Editing an antibody Fv against an XRE family transcriptional regulator

The target was an XRE family transcriptional regulator from Eubacteriales, or possibly one domain of it: MSYPRLKDLREDAELTQKEIAAVLGIDQRVYSNYETGKREIPTRFVIRLASYYHTSTDYILGRTNEPNPYPPLPQRRDR

The starting binder was an antibody Fv: VH: QVQLQQSGPRLVRPSQTLSLTCAISGDSISSSGAFWSWIRQSPSRGLEWLGRTSLGSLRYNKYAVSVESRITVNPDTSRNQFTLQLNSVTPEDTALYYCARTDSNRDRGRYFEYWGQGTLVTVSS VL: QSALTQPASVSGSPGQSITISCTGTSSDIGYFDSVHWYQQHPDKAPKVLLYEVSKRASGVSSRFSGSKSGNTASLTISGLQAEDQADYHCQSLTSDLRLVFGGGTKLTVL

Here is the predicted structure of the unmutated complex.
């Protein structure tokens, strides 16, 4: 349930938990529960944070060490 | 103390790229807690925040919606400076341009404590 | 034009009090209590007066005070003095962490 890159990306970007919680439209304490692993972060927020940090969902979830996003599919632009 | 010294051309032709440099003394561009920003001022629009950069292990940039398709803010750690590049300028980009740095204590909000001297850039044929 | 609306001009006589408003949307100014005020004299860069709605920057007179209610922040200058004649700008942090300014207010001391 814990994804260490949530904290790493936020601290590396020099953002407070209150600031990144605002980007997600949630209370700071709710975000803190996701970051500490007390609650599992919903997929919709992983997608939003990937967009916000200009990275991939795979990077956030620890499936790759490549921080840069891949180009979108030529025929589709949702994600 | 902290000082921001601007340089760059004062006249740019339409469709060209506006490039400005902000040199930092008394602080490091890698300082924790600071956002390094470009802000412009015109009589018709007042002060307008354009964008910022911050450095961690990666470069984290954020831009105003109005310019995000045309703007780049680049840090340069070796020269302790950061640059503005604004592509495809029009006369509406004529303004007094400032570089600025936020207060280092991010918990006090994102107010601009340090400002460069300003560079009046005219976009004209 | 500007994300935050300020009156274009305000005037007052020495010794009077004046208030400058700063209004925006909930996303532009209502989300955080992160409103800042700057004083700008001619040919000079802006200088912070108040941060976080009501906290005075170092060396700023207690004649300057600030408040916020809903989506409107206010700067109040009491005991107007000639040197208070300047432009005043509000700034906020938006809900998506962009920075926005008001259009500015020219204060004239008569």
């Amino acid at each position: 349930m814990s994804y260490p890159r949530l904290k790493d990306l936020r601290e590396d970007a020099e953002l407070t938990q209150k600031e990144i919680a605002a980007v997600l439209g949630i209370d700071q304490r709710v975000y803190s529960n996701y970051e500490t692993g007390k609650r599992e972060i919903p997929t919709r927020f992983v997608i939003r944070l990937a967009s916000y940090y200009h990275t991939s969902t795979d990077y956030i979830l620890g499936r790759t060490n490549e921080p840069n996003p891949y180009p979108p599919l030529p025929q589709r632009r949702d994600r | 103390q902290v000082q921001l010294q601007q340089s760059g051309p004062r006249l740019v032709r339409p469709s060209q790229t506006l490039s400005l440099t902000c040199a930092i003394s008394g602080d490091s561009i890698s300082s924790s807690g600071a956002f390094w920003s470009w802000i412009r001022q015109s009589p018709s629009r007042g002060l307008e925040w354009l964008g910022r950069t911050s450095l961690g292990s990666l470069r984290y940039n954020k831009y105003a919606v109005s310019v995000e398709s045309r703007i780049t803010v680049n840090p340069d750690t070796s020269r302790n400076q950061f640059t503005l590049q604004l592509n495809s300028v029009t006369p509406e980009d004529t303004a007094l341009y400032y570089c600025a740095r936020t207060d280092s204590n991010r918990d006090r909000g994102r107010y601009f404590e340090y400002w460069g001297q300003g560079t009046l850039v005219t976009v004209s044929s | 034009q500007s994300a935050l609306t300020q009156p274009a001009s305000v005037s007052g006589s020495p010794g009077q009090s004046i208030t400058i408003s700063c209004t925006g949307t909930s996303s532009d100014i209502g989300y955080f209590d992160s409103v800042h005020w700057y004083q700008q004299h001619p040919d000079k860069a802006p200088k912070v007066l108040l941060y976080e709605v009501s906290k005075r920057a170092s060396g700023v007179s207690s004649r300057f005070s600030g408040s916020k209610s809903g989506n409107t922040a206010s700067l109040t200058i009491s005991g107007l003095q000639a040197e208070d004649q300047a432009d005043y700008h509000c700034q906020s942090l938006t809900s998506d962490l962009r920075l926005v300014f008001g259009g500015g207010t020219k204060l004239t001391v008569l």

Heavy and light chain residues carry the prefixes H: and L:, target residues have no prefix, and numbering is sequential along each chain. All structures and binding outcomes here came from computer prediction, and none was measured.

The site centered on an acidic stretch of the target, running from Asp12 at the end of a helix, through a loop bearing Glu14, into a helix carrying Glu19. In the starting design, CDR-H2 hydrogen bonded to Asp12, CDR-H1 and CDR-H3 met Glu14, and H:Arg110 paired with Glu19. The light chain rested against Lys18, Glu19, Ala22 and Val23. Each candidate was built on, and compared with, the best design up to that point, called the working design.

The first candidate, L:D96Y, replaced a CDR-L3 aspartate that had no consistent contact with the target. There was reason to expect weaker binding from this edit. The tyrosine could not be placed reliably, so the cause remained unclear, and the aspartate stayed.

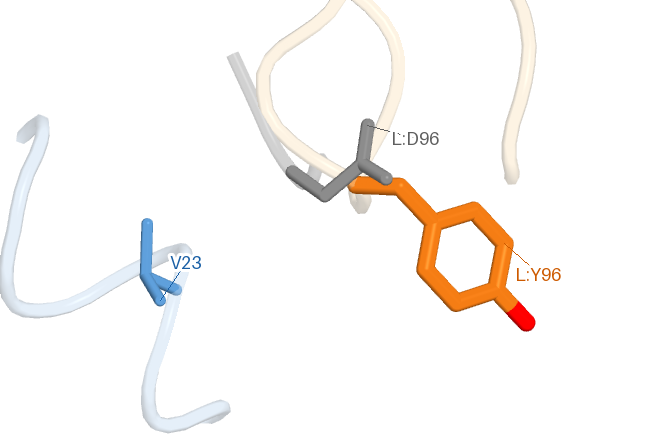
L:D96Y is overlaid on the earlier design's pose near Val23, with the old side chain in gray, the new one in orange and the target in blue. In every panel, a dashed line is a polar contact in that particular model; only those that persist from model to model count as bonds in the text.

H:S57R changed a CDR-H2 serine that hydrogen bonded to Asp12 through both backbone and side chain. Calculations indicated that it strongly favored complex formation, and it entered the working design. The arginine kept the backbone bond and lay against Asp12, while neighboring H:Leu58 reached Leu9. H:Ser32 and H:Arg106 gave up contacts with Glu14. A long, positive side chain plausibly suited this acidic patch, although no salt bridge to Asp12 appeared.

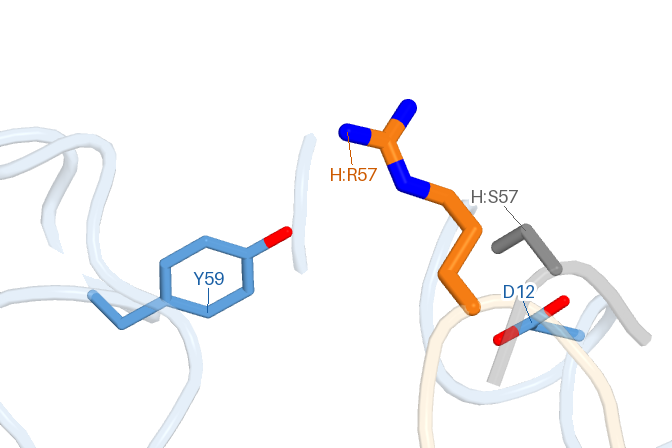
H:S57R is shown with Asp12 and Tyr59 of the target.

L:L93K put lysine in place of a CDR-L3 leucine that only grazed Glu19. With it in place, predicted engagement of the target was far worse, and the edit was dropped. The lysine formed a salt bridge with Glu19, as did H:Arg57 with Asp12, but H:Leu58 and H:Tyr60 lost their hydrogen bonds to Asp12. The new charge pairs apparently could not make up for disturbing CDR-H2.

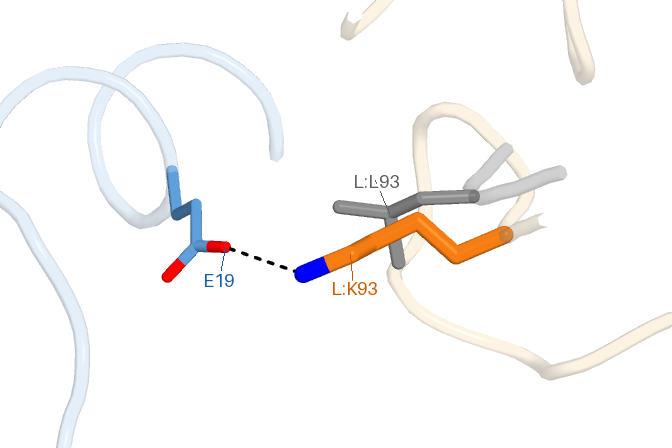
L:L93K is shown with the target's Glu19.

L:S95T added a methyl group to a CDR-L3 serine that brushed Ala22 and Val23. This variant was expected to bind more tightly, and it became the working design, with H:S57R retained. The threonine touched the same residues just as lightly, while L:Tyr31 gained packing against Lys18. The branched side chain may have steadied the loop, but its own contacts did not explain the gain.

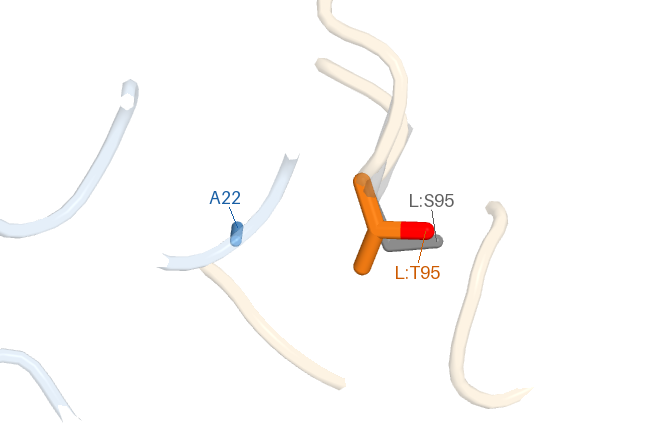
L:S95T is shown beside the target's Ala22.

H:G56N gave a side chain to a CDR-H2 glycine in slight contact with Asp12. There was reason to expect much weaker binding, so glycine was kept. The asparagine packed against Asp12 and bonded to its backbone, but H:Arg57, H:Leu58 and H:Tyr60 all lost their hydrogen bonds to that residue. Glycine's small size or backbone freedom probably allowed the loop to fit around Asp12.

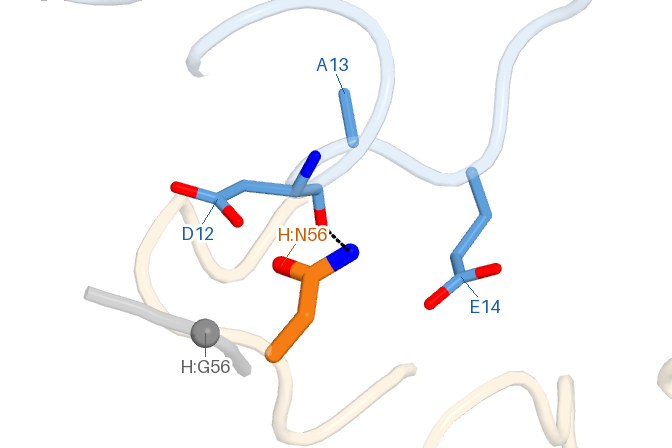
H:G56N is shown with Asp12, Ala13 and Glu14 of the target.

L:T95E returned to the threonine lying at the edge of Ala22 and Val23. Calculations indicated that glutamate strongly disfavored the complex, and threonine remained. No dependable structure emerged. A longer, negative side chain may have been a poor match for nonpolar neighbors on an otherwise acidic surface, where small, neutral serine and threonine were accommodated.

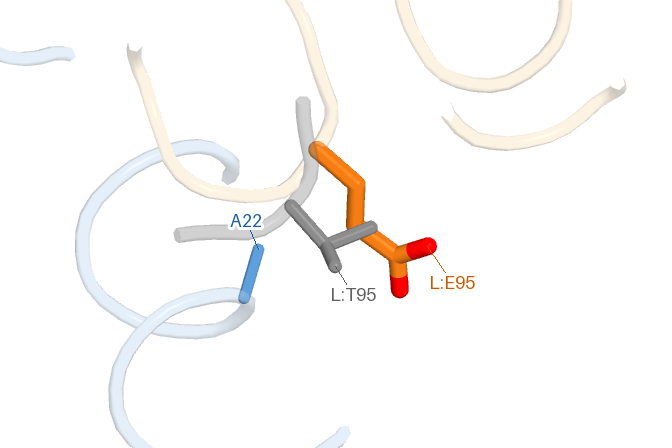
L:T95E is shown beside the target's Ala22.

H:G33S altered a CDR-H1 glycine whose backbone hydrogen bonded to Glu14. With serine there, the target was predicted to be engaged less well, and the edit was set aside. The bond disappeared, leaving only a faint contact with Glu14. Even a small side chain may have moved the backbone out of bonding position.

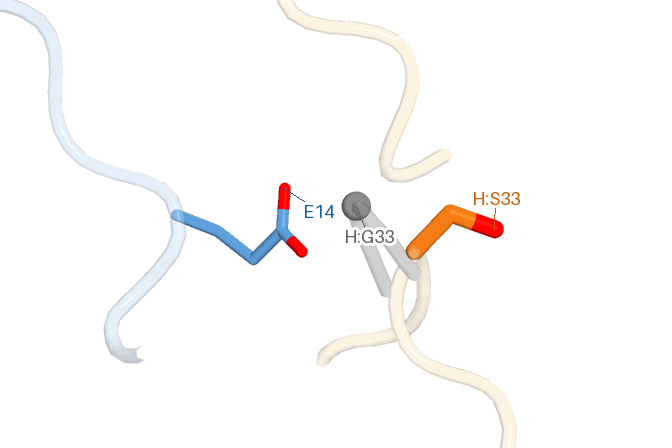
H:G33S is shown with the target's Glu14.

L:F32R replaced the CDR-L1 phenylalanine that lay across Lys18, Glu19 and Ala22. The variant was expected to bind far less tightly than the working design and was not kept. Its placement on the target was uncertain. Arginine could in principle pair with Glu19, but a flat, nonpolar ring probably served better to cover this face of the helix.

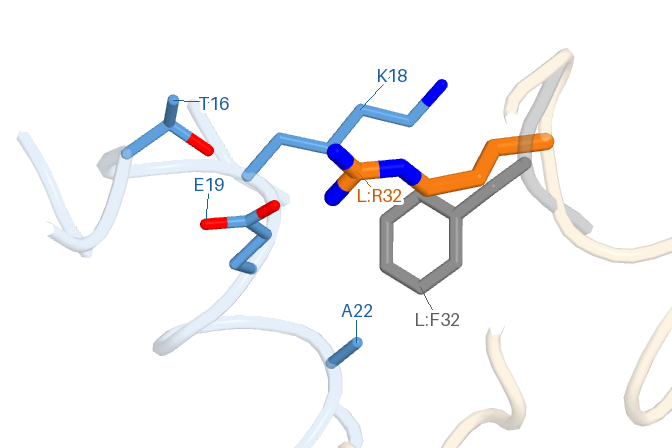
L:F32R is overlaid on the earlier design's pose with Thr16, Lys18, Glu19 and Ala22.

H:R52T shortened a CDR-H2 arginine that only just reached the target's Tyr52. There was reason to expect a large loss of binding strength, and the arginine stayed. Threonine made no lasting target contact. H:Leu58 and H:Tyr60 lost their hold on Asp12, although H:Arg57 gained a salt bridge to it. This suggested that H:Arg52 helped position the loop despite hardly touching the target.

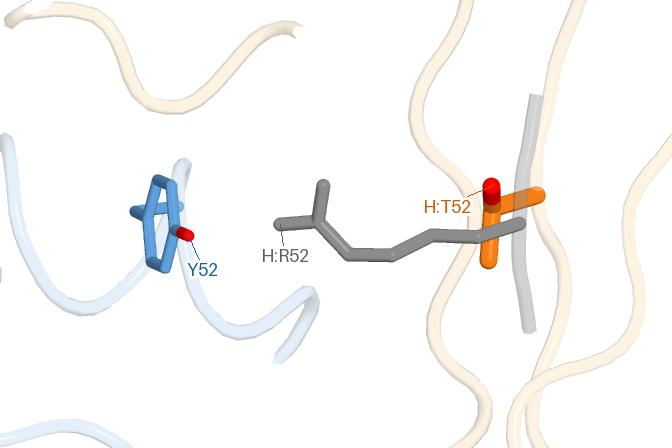
H:R52T is shown with the target's Tyr52.

L:Y31I exchanged the CDR-L1 tyrosine resting on Lys18 and Ala22 for isoleucine. In the calculations, this heavily disfavored complex formation, so the working design stood. Isoleucine merely skimmed Ala22, and the binder shifted on the target. L:Phe32 left Lys18 and picked up Leu15 and Val23, while the hydrogen bonds from H:Gly33 to Glu14 and from H:Tyr60 to Asp12 vanished. The tyrosine's reach may have helped set the orientation of the whole Fv.

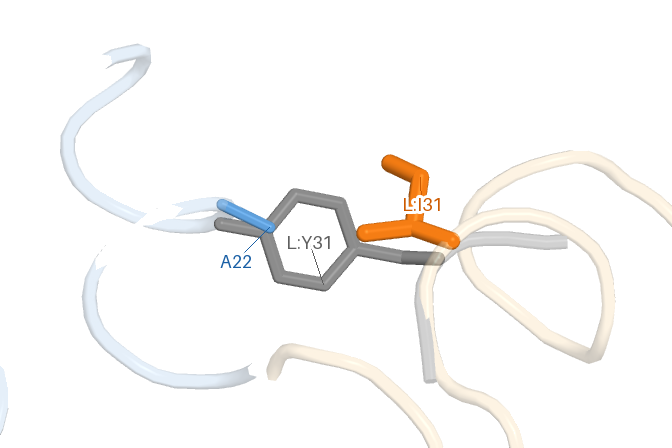
L:Y31I is shown near Ala22, with the old binder overlaid on the new pose.

L:F32D put aspartate in place of the ring covering Lys18, Glu19 and Ala22. Predicted engagement of the target was far poorer, and phenylalanine was retained. As with arginine, no trustworthy arrangement was found. Repulsion from Glu19 may have contributed, but with both charges faring badly, loss of the ring's packing was the simpler explanation.

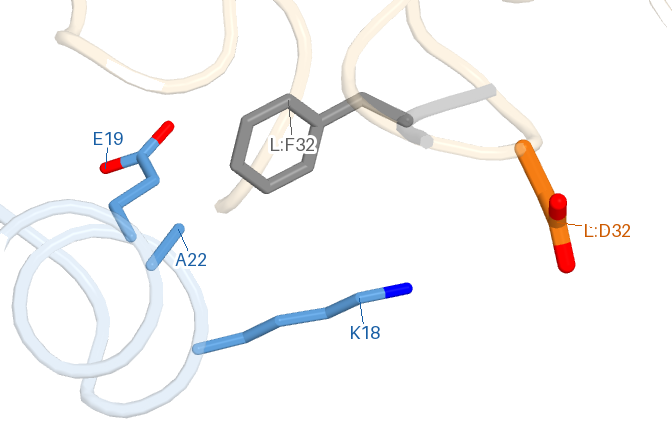
L:F32D is overlaid on the earlier design's pose with Lys18, Glu19 and Ala22.

H:Y60V changed a CDR-H2 tyrosine that nestled against Leu9, Asp12, Ala13 and Tyr53 and hydrogen bonded to Asp12. The variant was expected to bind much less tightly and was discarded. Valine reached only Ala13. The backbone bonds from H:Arg57 and H:Leu58 to Asp12 also went, while H:Arg57 formed a salt bridge there. Valine seemingly lacked both the length and the polar tip needed to anchor the loop.

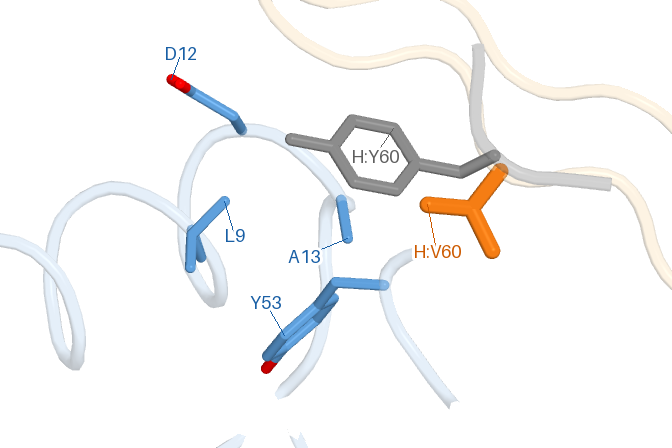
H:Y60V is shown with Leu9, Asp12, Ala13 and Tyr53 of the target.

H:R110E reversed the charge of a CDR-H3 arginine that bonded to the backbone of Glu14 and formed a salt bridge with Glu19. There was reason to expect weaker binding, and the edit was not carried forward. Glutamate held no stable contact, probably because it could not donate the hydrogen bond and faced a like charge. New contacts from H:Tyr63 and H:Glu68 to the target's terminal Arg79 evidently did not compensate.

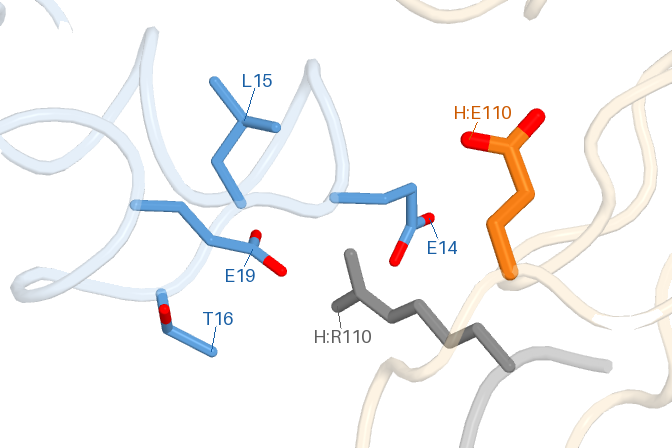
H:R110E is shown with Glu14, Leu15, Thr16 and Glu19 of the target.

H:Y60F removed just the hydroxyl from the tyrosine that bonded to Asp12 and also touched Leu9, Ala13 and Tyr53. Calculations indicated that this greatly disfavored the complex, so tyrosine stayed. Phenylalanine still met Ala13 and Tyr53 but lost Leu9 and Asp12. Together with the valine result, this suggested that nonpolar packing was insufficient here and that the hydroxyl's bond to Asp12 mattered.

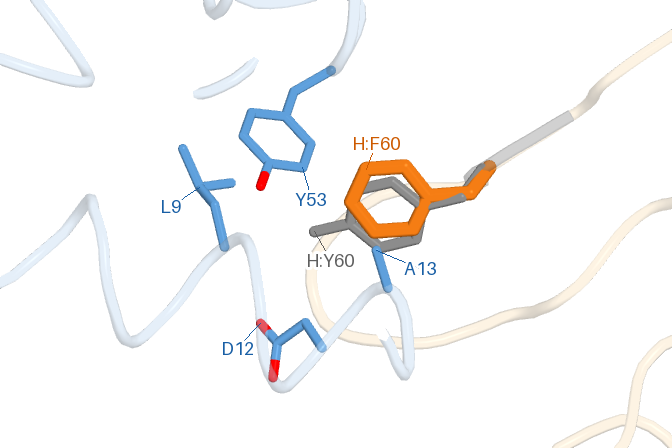
H:Y60F is shown with Leu9, Asp12, Ala13 and Tyr53 of the target.

L:Thr95 and H:Arg57 were still in place for H:L58H, which replaced a CDR-H2 leucine that leaned on Pro67 and bonded to Asp12 through its backbone. With histidine there, modelled engagement was far worse, and leucine was kept. Histidine preserved the Pro67 contact but lost the bond to Asp12. Fitting its rigid, more polar ring may have displaced the backbone.

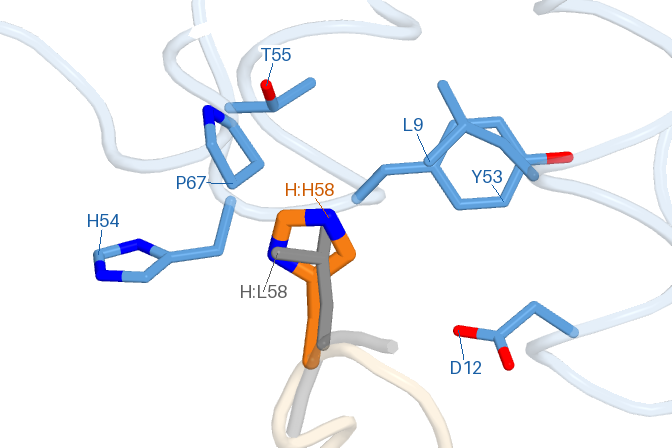
H:L58H is shown with Leu9, Asp12, Tyr53, His54, Thr55 and Pro67 of the target.

The best design overall carried H:S57R and L:S95T. It was predicted to bind far better than the starting Fv, with moderate confidence in the modelled interface.

Its sequence was: VH: QVQLQQSGPRLVRPSQTLSLTCAISGDSISSSGAFWSWIRQSPSRGLEWLGRTSLGRLRYNKYAVSVESRITVNPDTSRNQFTLQLNSVTPEDTALYYCARTDSNRDRGRYFEYWGQGTLVTVSS VL: QSALTQPASVSGSPGQSITISCTGTSSDIGYFDSVHWYQQHPDKAPKVLLYEVSKRASGVSSRFSGSKSGNTASLTISGLQAEDQADYHCQSLTTDLRLVFGGGTKLTVL

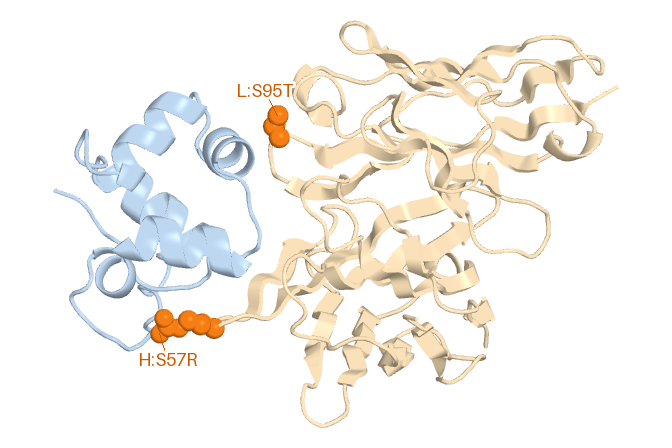
The final complex is shown with the target in pale blue, the binder in pale orange and the side chains that differ from the start as orange spheres.

Above all, the predictions favored a binder that held Asp12 through the backbones of H:Arg57 and H:Leu58 and the hydroxyl of H:Tyr60. They preferred arginine to serine at H:57, leucine to histidine at H:58 and a complete tyrosine at H:60, with H:Gly56 and H:Arg52 apparently supporting the loop. Around Glu14 and Glu19, they favored glycine at H:33 and a positive hydrogen bond donor, arginine, at H:110. Along the helix from Lys18 to Val23, they favored aromatic rings at L:31 and L:32 and a small, neutral threonine at L:95.

The changes to avoid, on these predictions, were acidic side chains at L:95 and H:110, either charge at L:32, lysine at L:93 and tyrosine at L:96. Although the site was acidic, extra positive charge was no general recipe: wherever a new salt bridge came with the loss of hydrogen bonds to Asp12, predicted binding was much weaker.